Nanobody side chains at a glutaredoxin surface

How can a binder cover greasy side chains while also satisfying the charged ones around them? This site on glutaredoxin, a small thiol redox protein, poses that problem. Leucines and isoleucines from its helices and strands lie among arginines and aspartates, which are costly to strip of water unless they find polar partners.

The target sequence is: MPAIDIYTQPGCPYCIRAVRLLTQKGVPFNEINAPHGTPERAESTSRSGGRTTVPQIFIDNTPIGGCDDLMALERAGRLDTLLGKD

The starting nanobody sequence is: QVQLVESGGGLVQPGGSLRLSCAASRSFANALVAGWYRQAPGKERESVASHILGRIKDYADSVKGRFTISRDNAKNTVYLQMNSLKPEDTAVYYCTTLYRGEGRESWGQGTQVTVSS

The predicted pose of the binder on its target:
């Protein structure tokens, strides 16, 4: 079962979309509240190699990117494998 | 825009082997997926083998145990070793990549593999 972290903030539409997809997949994930100016946002930026926006998604500590990247993996039919559902 | 160039296709008898290569114009270090699709005449494209996040190898059931995906990051090249080839493996084989931030897969022009006795 892969470790999934997603950094979000309140009121973020892309965060809501990304969380909805992960929830629909039925896999456990760790949502980390990371508003601007918090240590959690700094952590997200460091782990992603300098990306300052949310959401930022990590699977087994590998940076996937944001909402658009997660959706691209889903469209390509690769996301279930990454989530350990195959 | 990444350019992907496949090579190594050809005509081979059943039970034979081929090794496909896909050279990329940029590093695979930021690739979420590098892999191979194939399309036989009159059929839809299907995924054959994928190297996901540089560590997870996923194969179509029809090729498991016969095909092996690998990559050489120093040469920006991904390979498909195809053993024990069957006539049903006849298809155009396409290299594909999905880079973080690009939103869609990039595709090569394809290389023909024909397995015929």
């Amino acid at each position: 079962m892969p470790a999934i972290d997603i950094y979000t903030q309140p009121g973020c539409p892309y965060c809501i979309r990304a969380v909805r997809l992960l929830t629909q997949k039925g896999v456990p994930f760790n949502e980390i509240n990371a508003p601007h100016g918090t240590p959690e946002r700094a952590e997200s930026t460091s782990r992603s190699g300098g990306r300052t926006t949310v959401p930022q998604i990590f699977i087994d500590n590998t940076p996937i990117g944001g909402c658009d990247d997660l959706m691209a993996l889903e469209r390509a039919g690769r996301l279930d494998t990454l989530l350990g559902k195959d | 825009q990444v350019q992907l160039v496949e090579s190594g296709g050809g005509l081979v008898q059943p039970g034979g082997s081929l090794r496909l290569s896909c050279a990329a114009s940029r590093s695979f270090a930021n690739a979420l997926v590098a892999g191979w699709y194939r399309q036989a005449p009159g059929k839809e494209r299907e995924s054959v083998a994928s190297h996901i996040l540089g560590r997870i190898k996923d194969y179509a059931d029809s090729v498991k145990g016969r095909f092996t995906i690998s990559r050489d990051n120093a040469k920006n090249t991904v390979y498909l070793q195809m053993n024990s080839l069957k006539p049903e493996d006849t298809a155009v084989y396409y290299c594909t990549t999905l880079y973080r931030g690009e939103g869609r897969e990039s595709w090569g022009q394809g290389t023909q593999v024909t397995v015929s006795s």

Residues are numbered sequentially along each chain, without an antibody numbering scheme. All structures here are models, and every effect on binding is predicted from them rather than measured. Each mutant is built on and compared with the reference, the best design so far, which is initially the starting nanobody.

Does Ser50→Leu gain or lose predicted affinity for the target? It loses a great deal. In the reference, Ser50 of the binder's CDR2 hydrogen-bonds to Arg78 on a target helix, and the mutant yields no reliable model of the complex. Leucine cannot make that bond, and it probably puts nonpolar bulk where the arginine needs a polar partner.

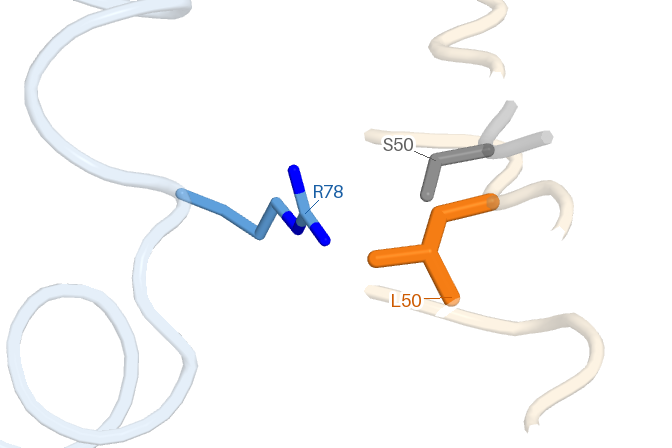
Ser50→Leu beside target Arg78, with the old side chain in gray, the new one in orange and target residues in blue. Here and below, any dashes link polar atoms that lie close in one sampled model; some don't hold up in repeat predictions, and the text doesn't count them.

Is Leu32→Phe/Asp58→Thr/Glu105→Phe a predicted gain, a loss or a wash? A large loss. In the reference, CDR1 Leu32 rests against target Ile64 and Leu73, CDR2 Asp58 against Thr81, and CDR3 Glu105 against Ala76. The mutant cannot be placed on the target with confidence. The new rings may be too bulky, but no single change can be blamed.

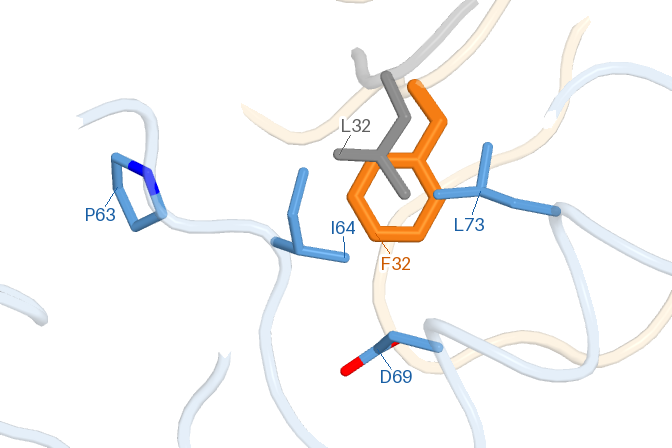
Leu32→Phe with target Pro63, Ile64, Asp69 and Leu73.

Does Glu105→Leu hurt predicted binding? Yes, binding suffers. Leucine might seem a natural partner for target Ala76, yet it only grazes the residue that glutamate lay against. The hydrogen bond from the binder's framework Tyr37 to target Arg78 also disappears. An acid may suit this arginine-rich stretch of the target better.

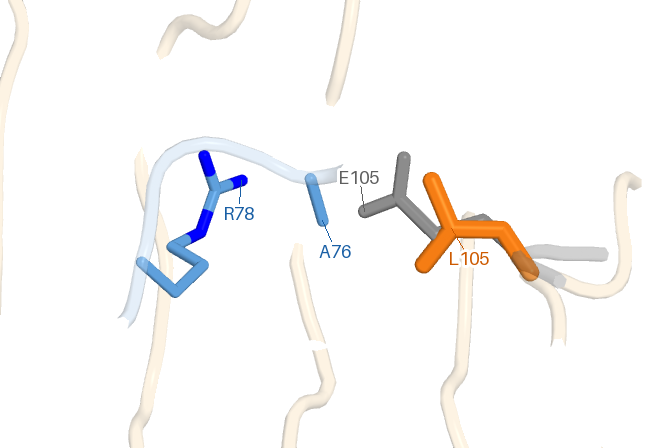
Glu105→Leu with target Ala76 and Arg78.

In predicted binding, is Ser50→Asp/Ile52→Leu/Gly103→Asp an improvement or a regression? An improvement. Asp50 turns the hydrogen bond with target Arg78 into a salt bridge. In CDR2, Leu52 keeps isoleucine's contacts with target Thr81 and Leu82 and also reaches Arg78, while in CDR3, Asp103 retains the backbone hydrogen bond to target Arg75. Elsewhere, binder Ser47 loses its bond to Arg78 and binder Arg100 meets target Asp69. Charge pairing and fuller packing are plausible reasons, though the credit cannot be divided. All three changes enter the reference.

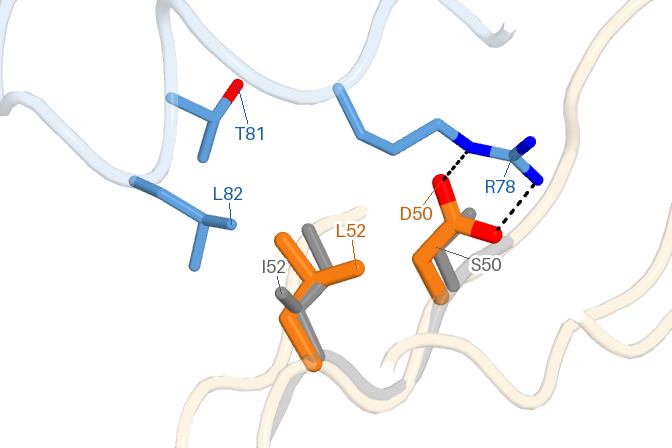
Ile52→Leu and Ser50→Asp with target Arg78, Thr81 and Leu82.

Could Leu53→Phe/Asp58→Gln/Leu98→Ile give the binder a tighter hold? No, the predicted hold is looser. In CDR2, Phe53 adds target Leu73 to leucine's contacts with Thr62, Ile64 and Leu82, and Gln58 stays against Thr81. In CDR3, however, Ile98 gives up leucine's fit against target Ala72 and Leu73 for glancing contacts. Binder Leu52 also slips off Arg78 and Thr81. New polar links, including a salt bridge from binder Arg100 to target Asp69, apparently fail to offset the disturbed packing.

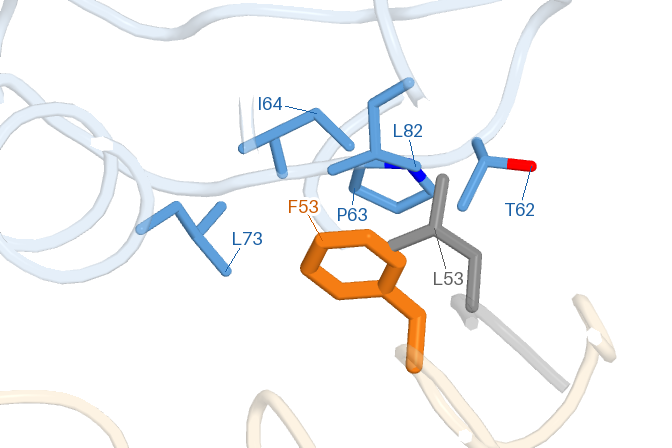
Leu53→Phe with target Thr62, Pro63, Ile64, Leu73 and Leu82.

What would you anticipate from Val33→Tyr? A steep decline in predicted binding. Val33 in CDR1 lies against target Arg78, and tyrosine extends that contact to Leu73 and Ala76. The contacts alone do not explain the decline, although a large ring may crowd a space that suits valine.

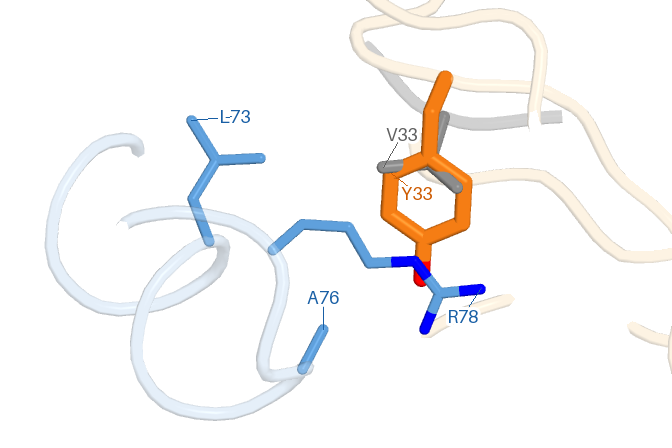
Val33→Tyr with target Leu73, Ala76 and Arg78.

Does Leu32→Pro gain or lose affinity in the model? It loses affinity. Proline still meets target Leu73, as leucine does, but binder Arg100 loses touch with target Gly65. Proline is shorter and restricts the backbone, so it may reshape CDR1 and shift neighboring contacts.

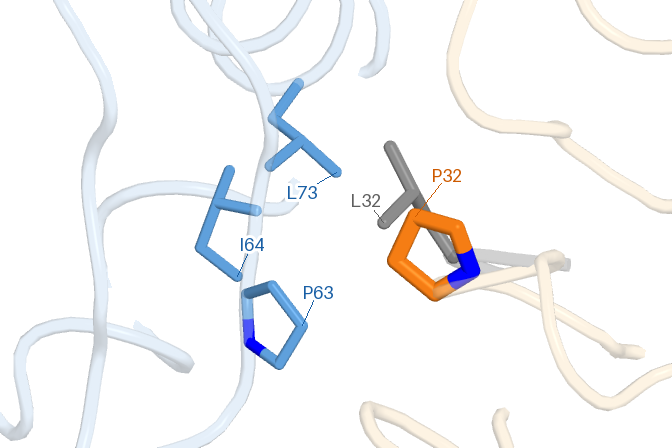
Leu32→Pro with target Pro63, Ile64 and Leu73.

Is Val33→Arg/Asp50→Ser/Asp103→Arg a gain, a loss or a wash? A heavy predicted loss, with no dependable model of the complex. In the reference, Val33 touches target Arg78, Asp50 pairs with its charge, and the backbone of Asp103 bonds to target Arg75. The changes remove acids and bring arginines toward arginines, so repulsion is a likely cause, though their separate effects are unknown.

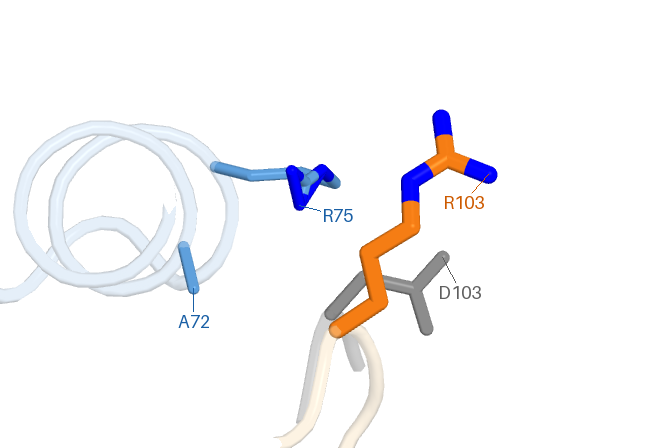
Asp103→Arg with target Ala72 and Arg75.

Does Arg100→Ile harm predicted binding? No, it helps. Arg100 in CDR3 touches target Arg51, Ile64, Gly65 and Asp69, but holds its positive charge close to that of Arg51. Isoleucine keeps only the contacts with Arg51 and Ile64. It probably benefits from removing the repulsion while still covering nonpolar surface. Ile100 joins the reference.

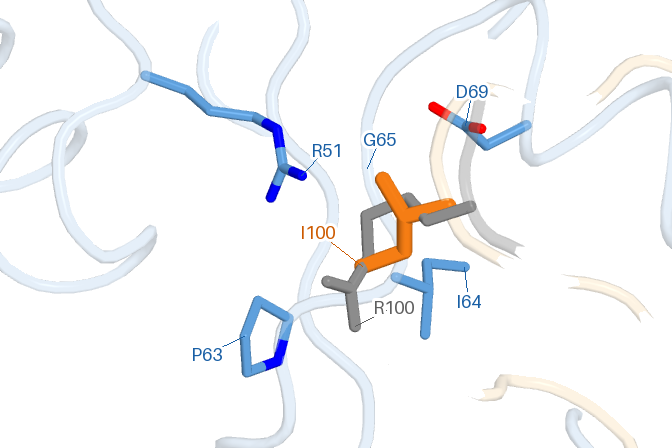
Arg100→Ile with target Arg51, Pro63, Ile64, Gly65 and Asp69.

Is Leu32→Phe on its own an improvement or a regression? A large predicted regression. The ring keeps leucine's contacts with target Ile64 and Leu73 and adds Asp69, but binder Leu98 comes away from target Ala72. The extra bulk seems to displace a neighbor. Taken with the proline result, this suggests that leucine's size and shape both matter here.

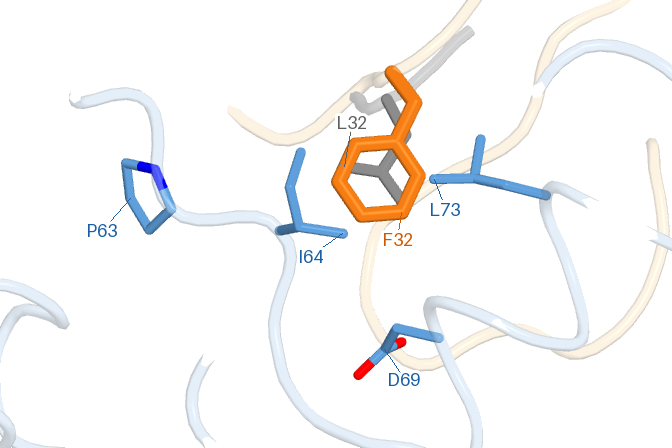
Leu32→Phe with target Pro63, Ile64, Asp69 and Leu73.

Could Thr96→Gln/Gly101→Ser/Asp103→Glu, all in CDR3, tighten the hold? No, the modelled hold is much looser. Gln96 hydrogen-bonds to target Arg78, which threonine only brushed, and Ser101 adds a bond to target Arg51 while keeping the backbone bond to Asp69. But Glu103 loses the backbone bond to target Arg75, and a salt bridge that binder Glu105 makes with Arg78 in the reference is gone. Together, the new bonds appear to be a poor trade for the old ones.

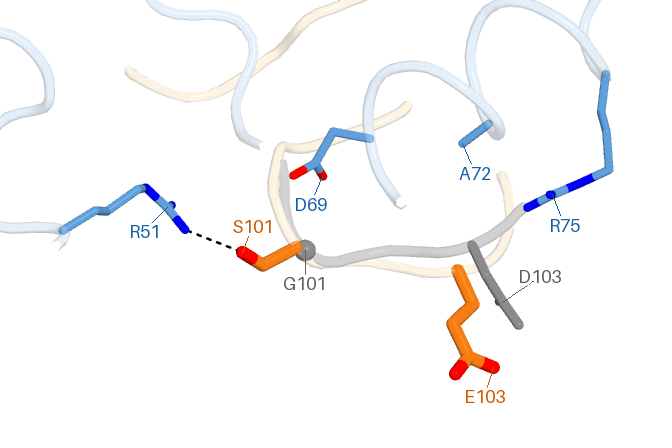
Gly101→Ser and Asp103→Glu with target Arg51, Asp69, Ala72 and Arg75.

What outcome would you expect from Ile100→Glu? A sharp decline in predicted binding. Glutamate forms a salt bridge with target Arg51 but abandons isoleucine's packing against Arg51 and Ile64. With isoleucine ahead of both arginine and glutamate, the likely lesson is that nonpolar cover matters more here than charge pairing, which must repay the cost of shedding water.

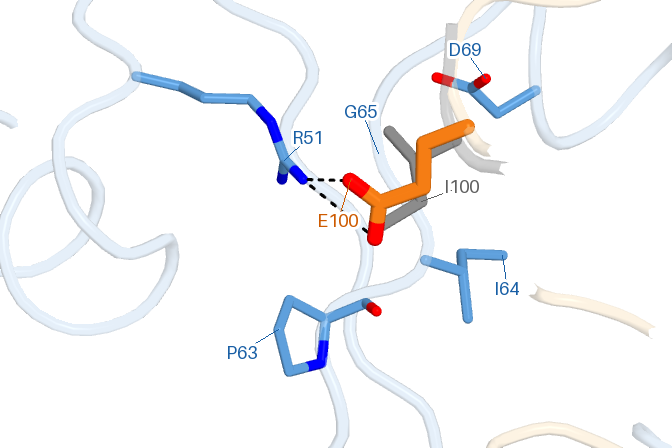
Ile100→Glu with target Arg51, Pro63, Ile64, Gly65 and Asp69.

Does Leu98→Trp raise or lower predicted affinity? It lowers it greatly. Leucine sits against target Ala72 and Leu73, whereas tryptophan meets Ala72 and Ala76 and leaves Leu73. Binder Leu53 also loses target Ile64. The indole is probably too large to settle into the hydrophobic patch without prying its neighbors away.

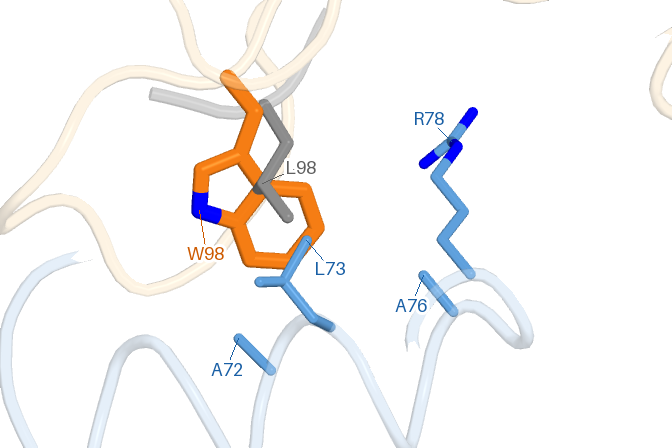
Leu98→Trp with target Ala72, Leu73, Ala76 and Arg78.

Is Asp50→Ser/Asp58→Glu/Ile100→Arg a gain, a loss or a wash in the model? A large loss. Glu58 stays against target Thr81, adds a hydrogen bond to it and forms a salt bridge with Arg78. Meanwhile, Ser50 reduces its own salt bridge to a hydrogen bond, binder Tyr37 stops packing against Arg78, and Arg100 again crowds the like charge of target Arg51. Undoing earlier changes probably accounts for much of the loss, so Glu58 cannot be judged separately.

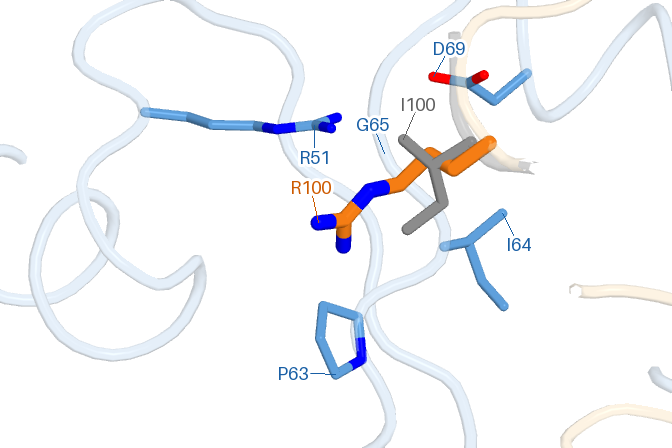
Ile100→Arg with target Arg51, Pro63, Ile64, Gly65 and Asp69.

Does Ala29→Asp hurt binding? No, it is predicted to help. Neither residue at this CDR1 position makes lasting contact with the target, although binder Ile100 now reaches target Gly65. The contacts offer little explanation, and an indirect effect on loop shape or overall charge is only a guess. Asp29 is carried into the reference.

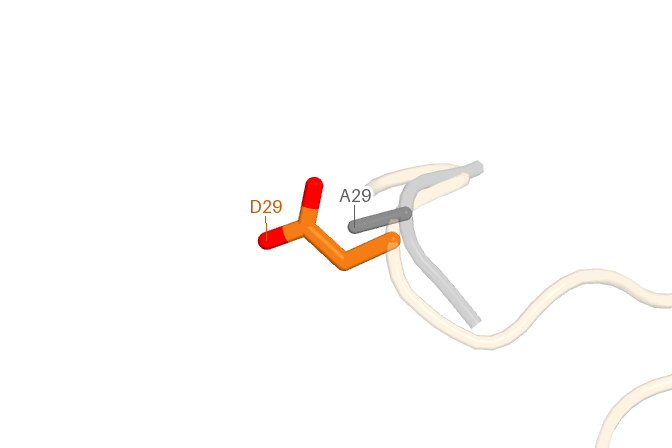
Ala29→Asp, with no target residue close enough to be drawn.

Is Tyr99→Asn a predicted improvement or a regression? A regression. Both side chains at this CDR3 position only skim target Asp69, while binder Asp58 loses its contact with target Thr81. Tyrosine may help support the loop, but the direct contacts leave the result unexplained.

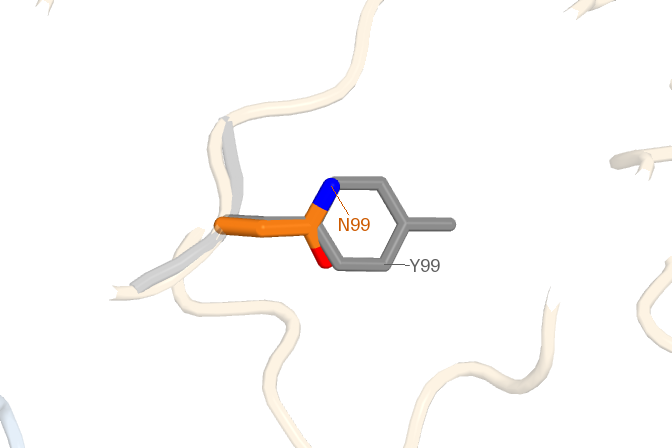
Tyr99→Asn, with no target residue close enough to be drawn.

Could Arg55→Tyr give a tighter hold? No, the predicted hold stays similar. Arg55 in CDR2 hydrogen-bonds to target Thr62 and the backbone of Ile59, whereas tyrosine only lightly touches those residues and Asp60. These bonds seem to add little net strength, perhaps because water competes for them. The reference keeps arginine.

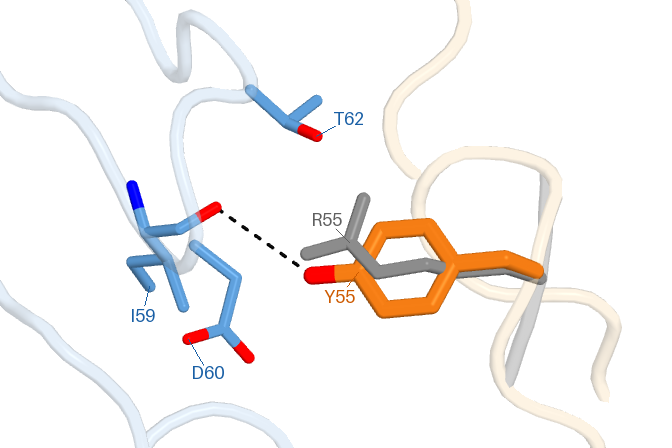
Arg55→Tyr with target Ile59, Asp60 and Thr62.

What would you anticipate from Asp58→Phe? A decline in predicted binding. Phenylalanine keeps the contact with target Thr81 and removes a like-charge encounter with target Asp86, and binder Ile100 gains contact with Asp69. None of this explains the decline, though a greasy ring may be poorly suited to these polar surroundings.

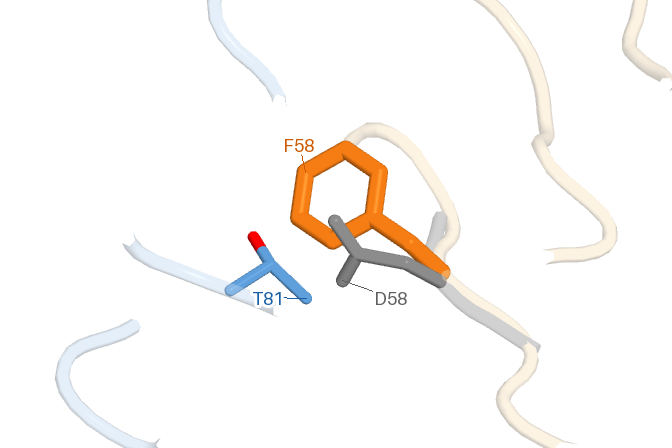
Asp58→Phe with target Thr81.

The best design overall carries Ala29→Asp/Ser50→Asp/Ile52→Leu/Arg100→Ile/Gly103→Asp. It is predicted to bind far better than the starting nanobody, and its interface is modelled with confidence.

Its sequence is: QVQLVESGGGLVQPGGSLRLSCAASRSFDNALVAGWYRQAPGKERESVADHLLGRIKDYADSVKGRFTISRDNAKNTVYLQMNSLKPEDTAVYYCTTLYIGEDRESWGQGTQVTVSS

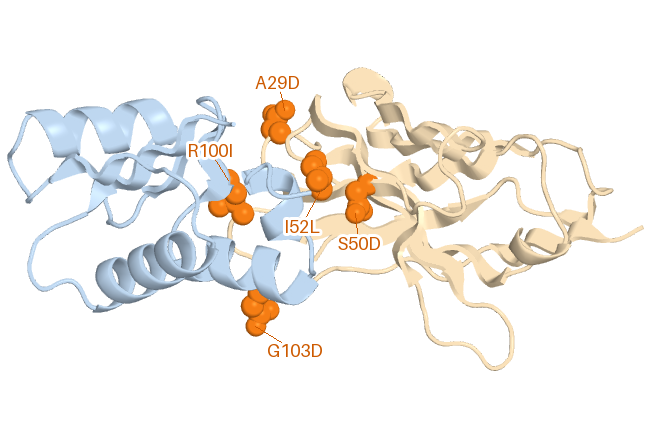
The whole final complex, with the target in pale blue, the binder in pale orange and the side chains that differ from the start as orange spheres.

The predictions favor a binder that surrounds target Arg78 with suitable partners: acids at binder positions 50 and 105, a hydrogen bond from Tyr37, and compact packing from Val33 and Leu52. Over the target's hydrophobic patch of Ile64, Leu73 and Leu82, they favor medium aliphatic side chains, with leucines at binder positions 32, 52, 53 and 98 and isoleucine at 100. Binder Gly101 and Asp103 supply backbone hydrogen bonds to target Asp69 and Arg75, though neither is tested alone. Away from the main contacts, the models prefer Asp29 and Tyr99 and accept either arginine or tyrosine at 55.

The predictions disfavor aromatic rings at binder positions 32, 33, 58 and 98, proline at 32, leucine at 50 or 105, and either charge at 100. They also caution against placing positive charge near the target's arginines, and against adding a contact at the expense of packing that already fits.